Target, a DUF6922 domain-containing protein from bacteria: MDTTNKHDIEKIKPLFWEYDWESVQKKMTSYFVIARVLEFGTPEQFATLVAVIGETPVQDFLATRSADRLLSRRSLNYWRLYYEITTTTSESGL

Starting minibinder: HYAIFAYLHFRFALYNGEDEEEVEEALSMLKPDYREKAKRYLEEFRKAFRTMSREEILEKFKNSPDPILRAAYEYLKRLQ

Predicted starting complex, target first:
Amino acid sequence: MDTTNKHDIEKIKPLFWEYDWESVQKKMTSYFVIARVLEFGTPEQFATLVAVIGETPVQDFLATRSADRLLSRRSLNYWRLYYEITTTTSESGL
Amino acid sequence: HYAIFAYLHFRFALYNGEDEEEVEEALSMLKPDYREKAKRYLEEFRKAFRTMSREEILEKFKNSPDPILRAAYEYLKRLQ
Repeated sequence: MDTTNKHDIEKIKPLFWEYDWESVQKKMTSYFVIARVLEFGTPEQFATLVAVIGETPVQDFLATRSADRLLSRRSLNYWRLYYEITTTTSESGL
Repeated sequence: HYAIFAYLHFRFALYNGEDEEEVEEALSMLKPDYREKAKRYLEEFRKAFRTMSREEILEKFKNSPDPILRAAYEYLKRLQ
């Protein structure tokens, strides 16, 4: 039983209407899927994504350079602030 | 459809950071009909990116007779 609530993955399907939904579902943690939900999704669609894949994949995505490529500057700044992601990632010597 | 081209423009708005694997992954998830159309626009954008600056591309899309490219301009502007 999925006890996390009524966050049905189908709630984010409209964000991907031009895509093959089965293919999207197989890649729910891909940077593409995460980015699209973060950029275009409603708060409920974001909550649905997190209910399905957890917050860790989202936070990991936001810490990568892929987020710089895939999100608008506004969305990137918002979500990094939301999750308190430091862009120094000085772990890598930047 | 409008959203497919907005997504592709996200990928090309940061042309210097384009990742071929990310592009291929996104294309592979498209419905077949949309995939073929998306590939045609991607070829046009790649050609433009070889010879034009980001600002020149935005101006071209802003003034394009193609309503899809004009809509793409609005999304590319958001990526600033």

All structures and outcomes here were computed, and none was measured in a lab.

## Step 1: positions 22 and 78

I'd call the binder swaps Glu22Leu and Arg78Asp a predicted winner for binding. In helix 2, Glu22 had bonded with the target's Ser66 and Arg69, whereas leucine offered a nonpolar surface to its Tyr31. Helix 5 lost Arg78's faint contacts. As the pose shifted, binder Glu18 formed a salt bridge to target Arg69, perhaps making Glu22's dispensable, and binder Tyr7 reached target Phe40. This design became the template, the best so far and the base for further swaps.

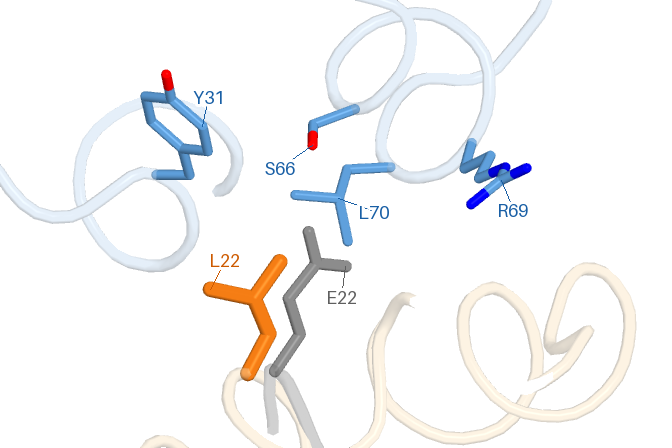
Glu22Leu near the target's Tyr31, Ser66, Arg69 and Leu70, with the old side chain gray, the new one orange and target residues blue. In every panel, a dashed line is a polar contact in that particular model; the discussion ignores those that don't recur across predictions.

## Step 2: positions 10 and 25

Phe10Glu with Glu25His probably left the binder holding far less tightly than the template, by prediction. No reliable pose emerged. Binder Phe10, in helix 1, had made no lasting target contact, while Glu25, in helix 2, had rested against the target's Lys27. Losing an acid beside that lysine or disturbing the binder's fold could each explain it.

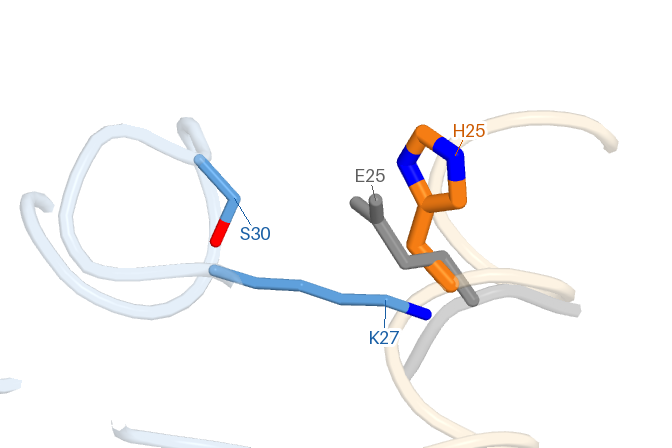
Glu25His with the target's Lys27 and Ser30.

## Step 3: positions 14 and 34

Against the target, Leu14Arg with Tyr34His made for a worse predicted binder. Arg14, in helix 1, grazed the target's Asp68 and Arg69, which leucine had not reached. In helix 3, the smaller His34 kept tyrosine's contacts with target Trp17 and Glu18. The pose shifted, parting binder His1 from target Trp17 and binder Tyr7 from target Phe40, which may have been the cost.

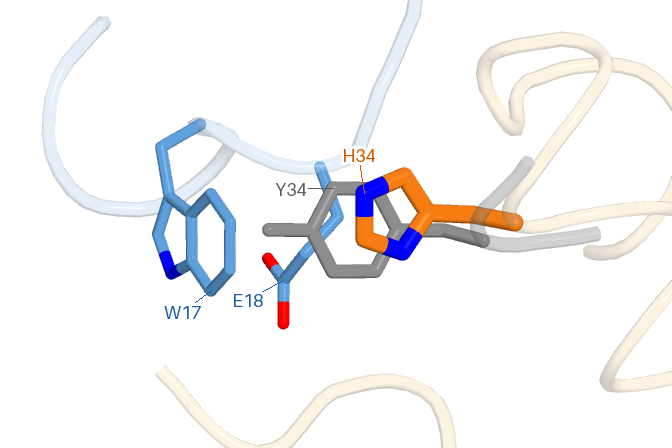
Tyr34His with the target's Trp17 and Glu18.

## Step 4: positions 6 and 25

In predicted binding, Ala6Met with Glu25Trp was a long way backward from the template. The complex could not be placed with confidence. Binder Ala6, in helix 1, had been clear of the target, so methionine may have crowded the fold. Tryptophan also put an uncharged, bulky ring where an acid had met target Lys27.

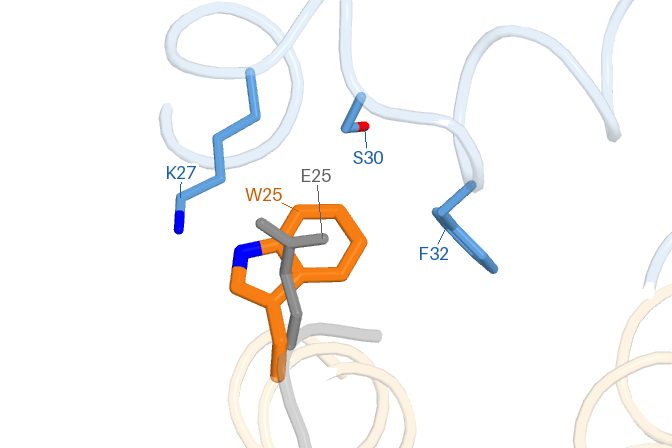
Glu25Trp with the target's Lys27, Ser30 and Phe32.

## Step 5: positions 29 and 30

I'd call Met29Asn with Leu30Met roughly neutral for predicted binding. At the end of helix 2, the shorter Asn29 lost the target's Val24 but kept its Tyr19, Ser23, Lys27 and Phe32, plus the backbone hydrogen bond to its Asp20. Loop residue Met30 lay against target Glu18 and Tyr19, as leucine had. New hydrogen bonds from binder Asp19 and Glu25 may have offset the losses. The template stayed.

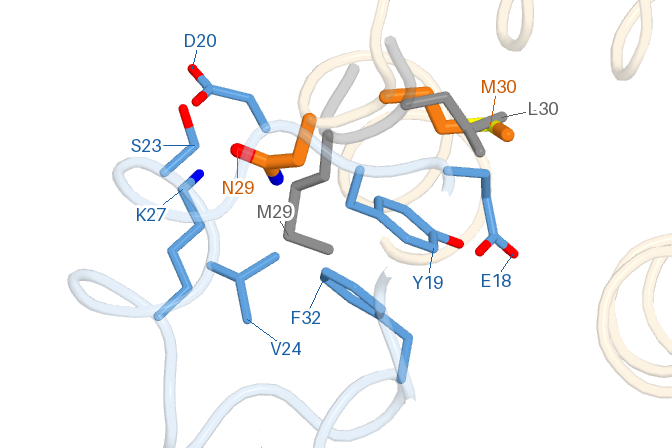
Met29Asn and Leu30Met with the target's Glu18, Tyr19, Asp20, Ser23, Val24, Lys27 and Phe32.

## Step 6: positions 1 and 4

His1Ser with Ile4Met probably tightened binding in the model. At the binder's N-terminus, histidine's contact with target Trp17 gave way to a backbone hydrogen bond. In helix 1, Ile4 had only brushed the target, but Met4 settled against its Leu15, Arg36 and Phe40, with a backbone hydrogen bond to Arg36. A longer, flexible side chain plausibly fitted this largely nonpolar patch better. Both swaps entered the template.

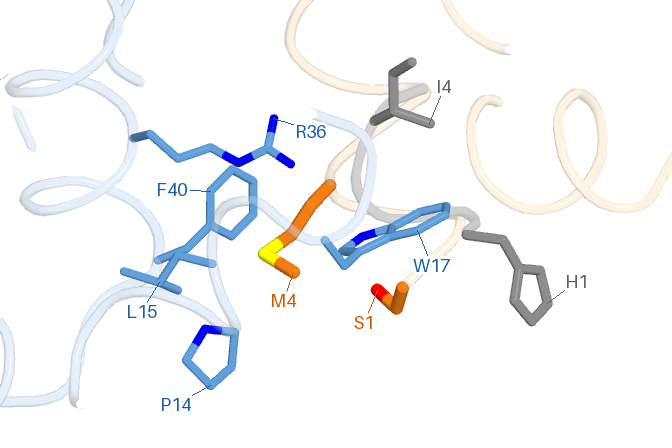
Ile4Met and His1Ser, with the old binder overlaid on the new pose, near the target's Leu15, Trp17, Arg36 and Phe40.

## Step 7: positions 4 and 25

Met4Ser with Glu25Arg made for a much worse binder in the prediction. Little Ser4 retained only the target's Phe40, giving up its Leu15 and Arg36. Arg25 brought a positive charge close to target Lys27. Lost packing and repulsion were both credible causes.

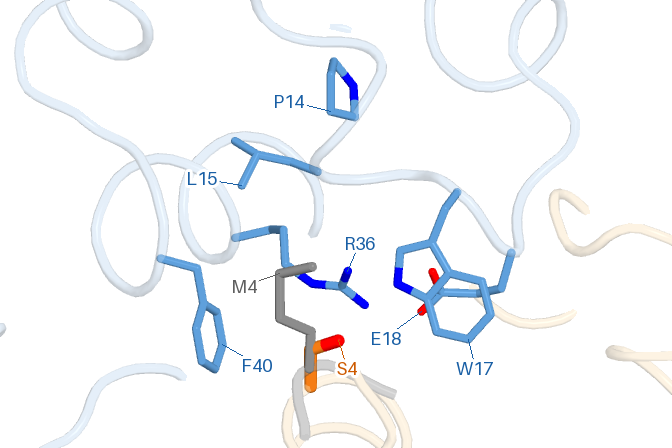
Met4Ser with the target's Leu15, Trp17, Arg36 and Phe40.

## Step 8: positions 7, 16 and 30

For predicted binding, Tyr7Asn, Asn16Pro and Leu30Met together improved on the template. Asn7, in helix 1, kept the target's Phe40 but shed tyrosine's contact with its Glu39 and hydrogen bond to its Ser72 backbone. Pro16 stayed off the target and may have stiffened its loop, while Met30 kept leucine's partners. Binder Glu25 gained a hydrogen bond to target Ser30, but other packing was lost, so the contacts did not clearly explain the gain. All three swaps were carried forward.

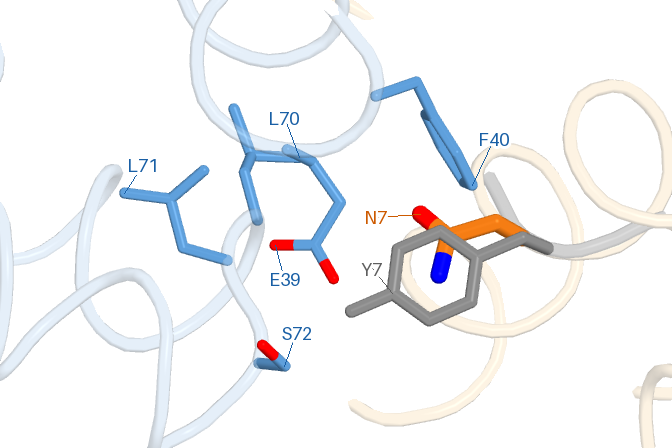
Tyr7Asn with the target's Glu39, Phe40 and Ser72.

## Step 9: positions 14 and 15

I'd call Leu14Ile with Tyr15Ile a predicted loser for binding. Position 14 remained off the target, and Ile15, in the adjoining loop, still touched target Arg69. However, binder Met4, Arg11 and Asp19 lost hydrogen bonds to the target's Arg36, Leu71 and Ser66, respectively. Side chains that branch near the backbone may have distorted the end of helix 1.

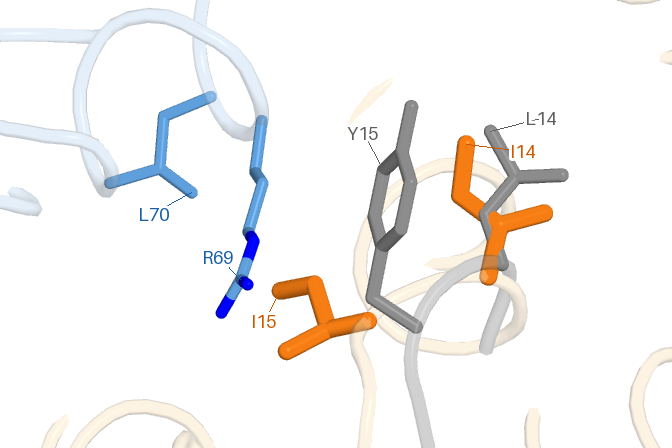
Tyr15Ile and Leu14Ile near the target's Arg69 and Leu70.

## Step 10: positions 14 and 62

By prediction, Leu14Ile with Lys62Arg probably loosened the binder's hold. Neither position 14 nor position 62, in helix 4, touched the target consistently before or after. Binder Arg11 again lost its bond to target Leu71, and binder Glu25 lost target Ser30. The effect appeared indirect, with the recurring Ile14 a suspect.

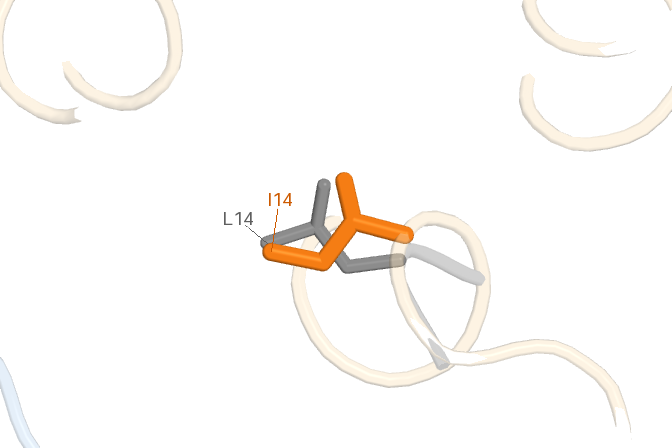
Leu14Ile, with no target residue near enough to be drawn.

## Step 11: positions 15 and 30

Tyr15Ile with Met30Leu made for a far worse modelled binder. Both positions kept their partners, the target's Arg69 for Ile15 and its Glu18 and Tyr19 for Leu30. Yet binder Met4 came away from target Arg36, and binder Phe5 from target Trp17. Since leucine had served at position 30 in earlier templates, I suspected the loss of the tyrosine ring more.

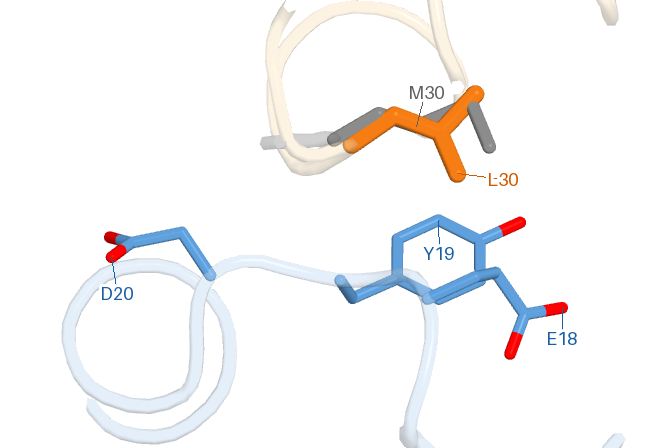
Met30Leu with the target's Glu18, Tyr19 and Asp20.

## Step 12: positions 8, 11 and 75

In computed binding, Leu8Asp, Arg11Val and Tyr75Phe fell far behind the template. In helix 1, Asp8 traded leucine's nonpolar contact with target Phe32 for a hydrogen bond to target Tyr19, perhaps too little to repay burying a charge. The short Val11 lost arginine's contact with target Leu70 and its bond to the Leu71 backbone. Phe75, in helix 5, gave up only a marginal touch on target Phe40.

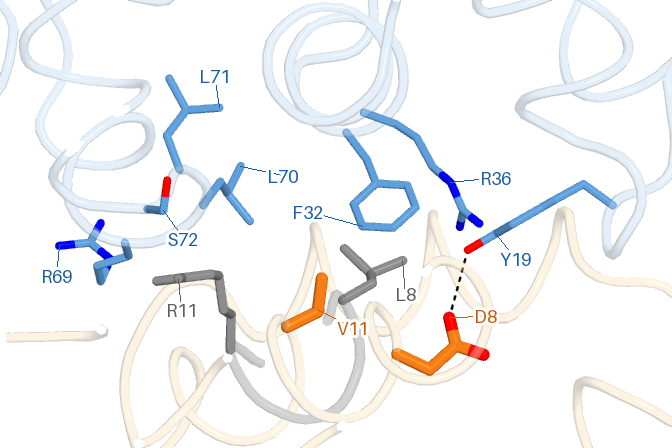
Leu8Asp and Arg11Val with the target's Tyr19, Phe32, Leu70 and Leu71.

## Step 13: positions 18 and 19

I'd call Glu18Lys with Asp19Tyr a heavy loser for predicted binding. Both of these binder loop acids had formed salt bridges with the target's Arg69. Lys18 made no lasting contact, and Tyr19 touched and hydrogen-bonded to that arginine but lost target Ser66. Stripping the loop's negative charge beside an arginine was the likely problem.

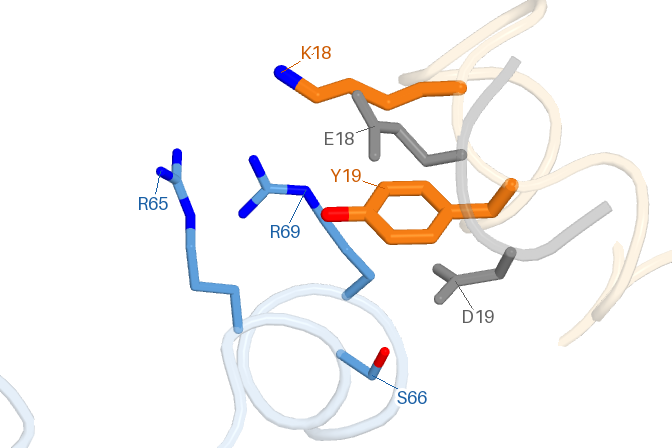
Asp19Tyr and Glu18Lys with the target's Arg65, Ser66 and Arg69.

## Step 14: positions 5 and 25

Phe5Trp with Glu25Ala probably left modelled binding much weaker. Trp5, in helix 1, met the target's Trp17 and Glu18 as phenylalanine had, though its bulk may have nudged binder Met4 off target Arg36. Ala25 lost both the salt bridge to target Lys27 and the hydrogen bond to target Ser30, suggesting that the acid did more than fill space.

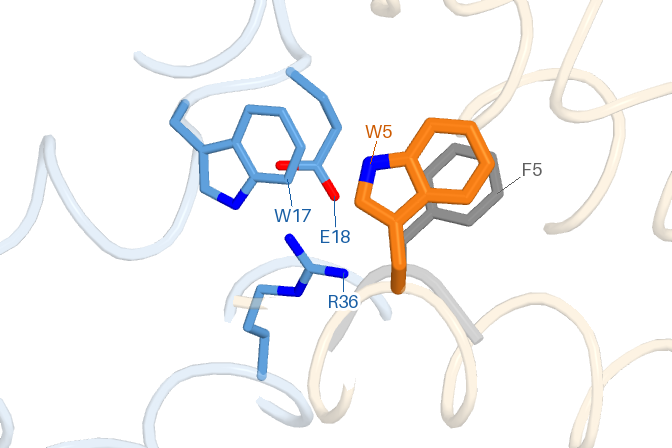
Phe5Trp with the target's Trp17, Glu18 and Arg36.

## Step 15: positions 14, 15 and 77

Leu14Ile, Tyr15Ile and Lys77Leu made for a poorer predicted binder. This time Ile14 reached the target's Arg69 and Ile15 moved to its Leu70, while position 77, in helix 5, stayed clear. As in step 9, binder Met4 and Arg11 lost their hydrogen bonds to the target, and the new packing apparently did not compensate.

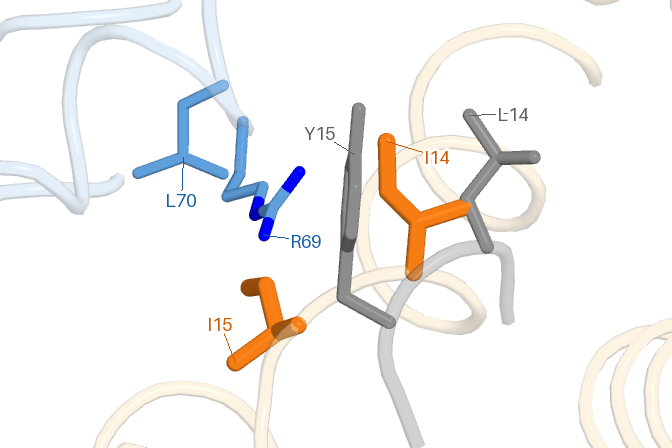
Tyr15Ile and Leu14Ile with the target's Arg69 and Leu70.

## Step 16: positions 11, 25 and 31

In predicted binding, Arg11Met, Glu25Lys and Lys31His were a large retreat from the template. Met11 lost the target's Leu70 and Leu71 and merely skimmed its Arg69. Lys25 lost target Lys27 and Ser30, as a charge reversal would suggest. Loop residue His31 kept the backbone pairing with target Glu18 but not lysine's hydrogen bond to the target's Trp17 backbone. Any of these could have contributed.

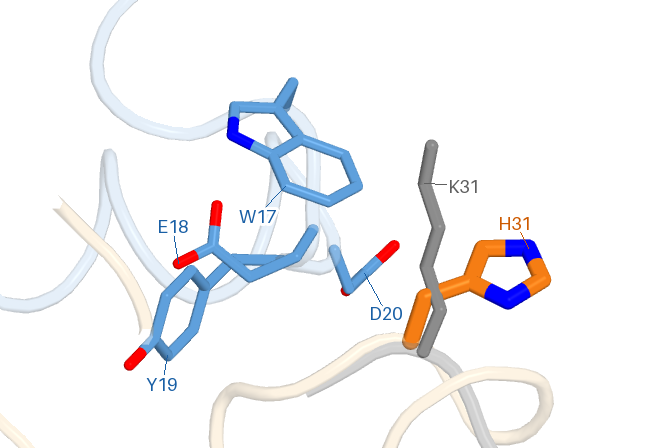
Lys31His with the target's Trp17, Glu18, Tyr19 and Asp20.

## Step 17: positions 1, 18 and 78

I'd call Ser1His, Glu18Ala and Asp78Ser about neutral in predicted binding. His1 leaned on target Trp17, which serine had only grazed, and position 78 stayed out of contact. Ala18 still touched target Arg69 without a salt bridge. Set beside step 13, this suggested that binder Asp19 could serve that arginine without a second acid. The template was unchanged.

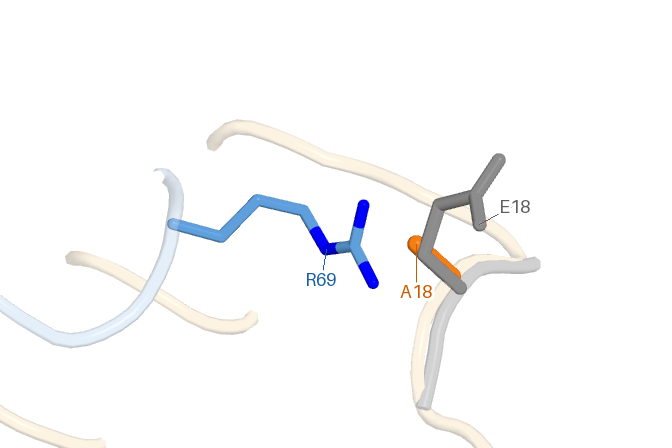
Glu18Ala with the target's Arg69.

## Step 18: positions 30 and 73

Met30Leu with Tyr73Ala probably left the binder gripping more tightly, as modelled. Leu30 kept the target's Glu18 and Tyr19, and position 73, in helix 5, had no lasting target contact either way. Binder Met29 regained target Val24, but that had also happened in losing designs, so the contacts did not explain the gain. Both swaps were kept.

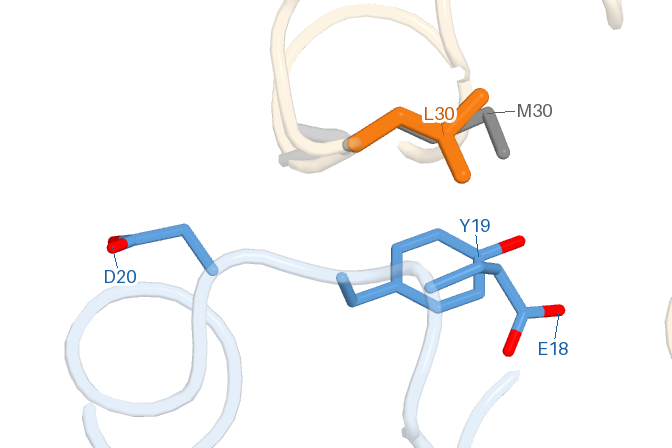
Met30Leu beside the target's Glu18, Tyr19 and Asp20.

## The resulting design

Step 18 gave the best design overall, predicted to bind far better than the start and with a confidently modelled interface. It carried His1Ser, Ile4Met, Tyr7Asn, Asn16Pro, Glu22Leu, Tyr73Ala and Arg78Asp.

Final sequence: SYAMFANLHFRFALYPGEDEELVEEALSMLKPDYREKAKRYLEEFRKAFRTMSREEILEKFKNSPDPILRAAAEYLKDLQ

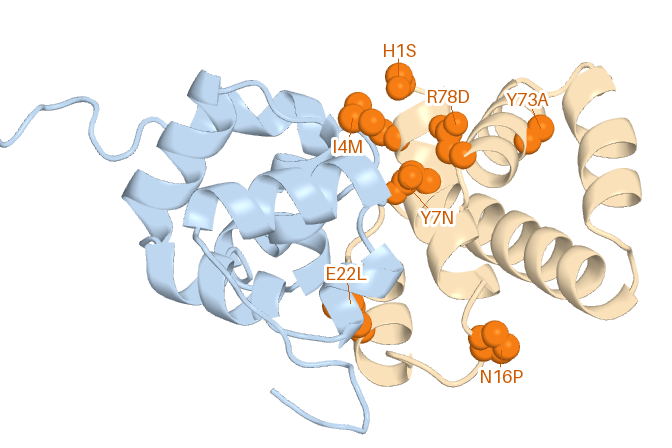
The whole final complex, with the target pale blue, the binder pale orange and side chains that differ from the start as orange spheres.

Because swaps always came in groups, preferences at single positions were inferences. The predictions favored nonpolar binder side chains over the target's hydrophobic surfaces: Met4 against Leu15 and Phe40, Phe5 and Tyr34 against Trp17, Phe12 against Leu70, and Leu8, Leu22 and Ala26 around Phe32. Binder residues 29 to 31 followed the target's Trp17 to Asp20 loop with backbone hydrogen bonds, tolerating asparagine at 29 and either leucine or methionine at 30.

Among polar contacts, the predictions favored binder Glu25 facing the target's Lys27 and Ser30, binder Asp19 facing its Arg69 and Ser66, and binder Arg11 reaching its Leu71 backbone. Every design that replaced Glu25 or Arg11 fared far worse, whereas the binder's Glu18 appeared expendable. The predictions also argued against positive charge facing the target's Lys27 or Arg69, against serine at binder position 4 or aspartate at 8, and against isoleucine in place of the binder's Leu14 or Tyr15.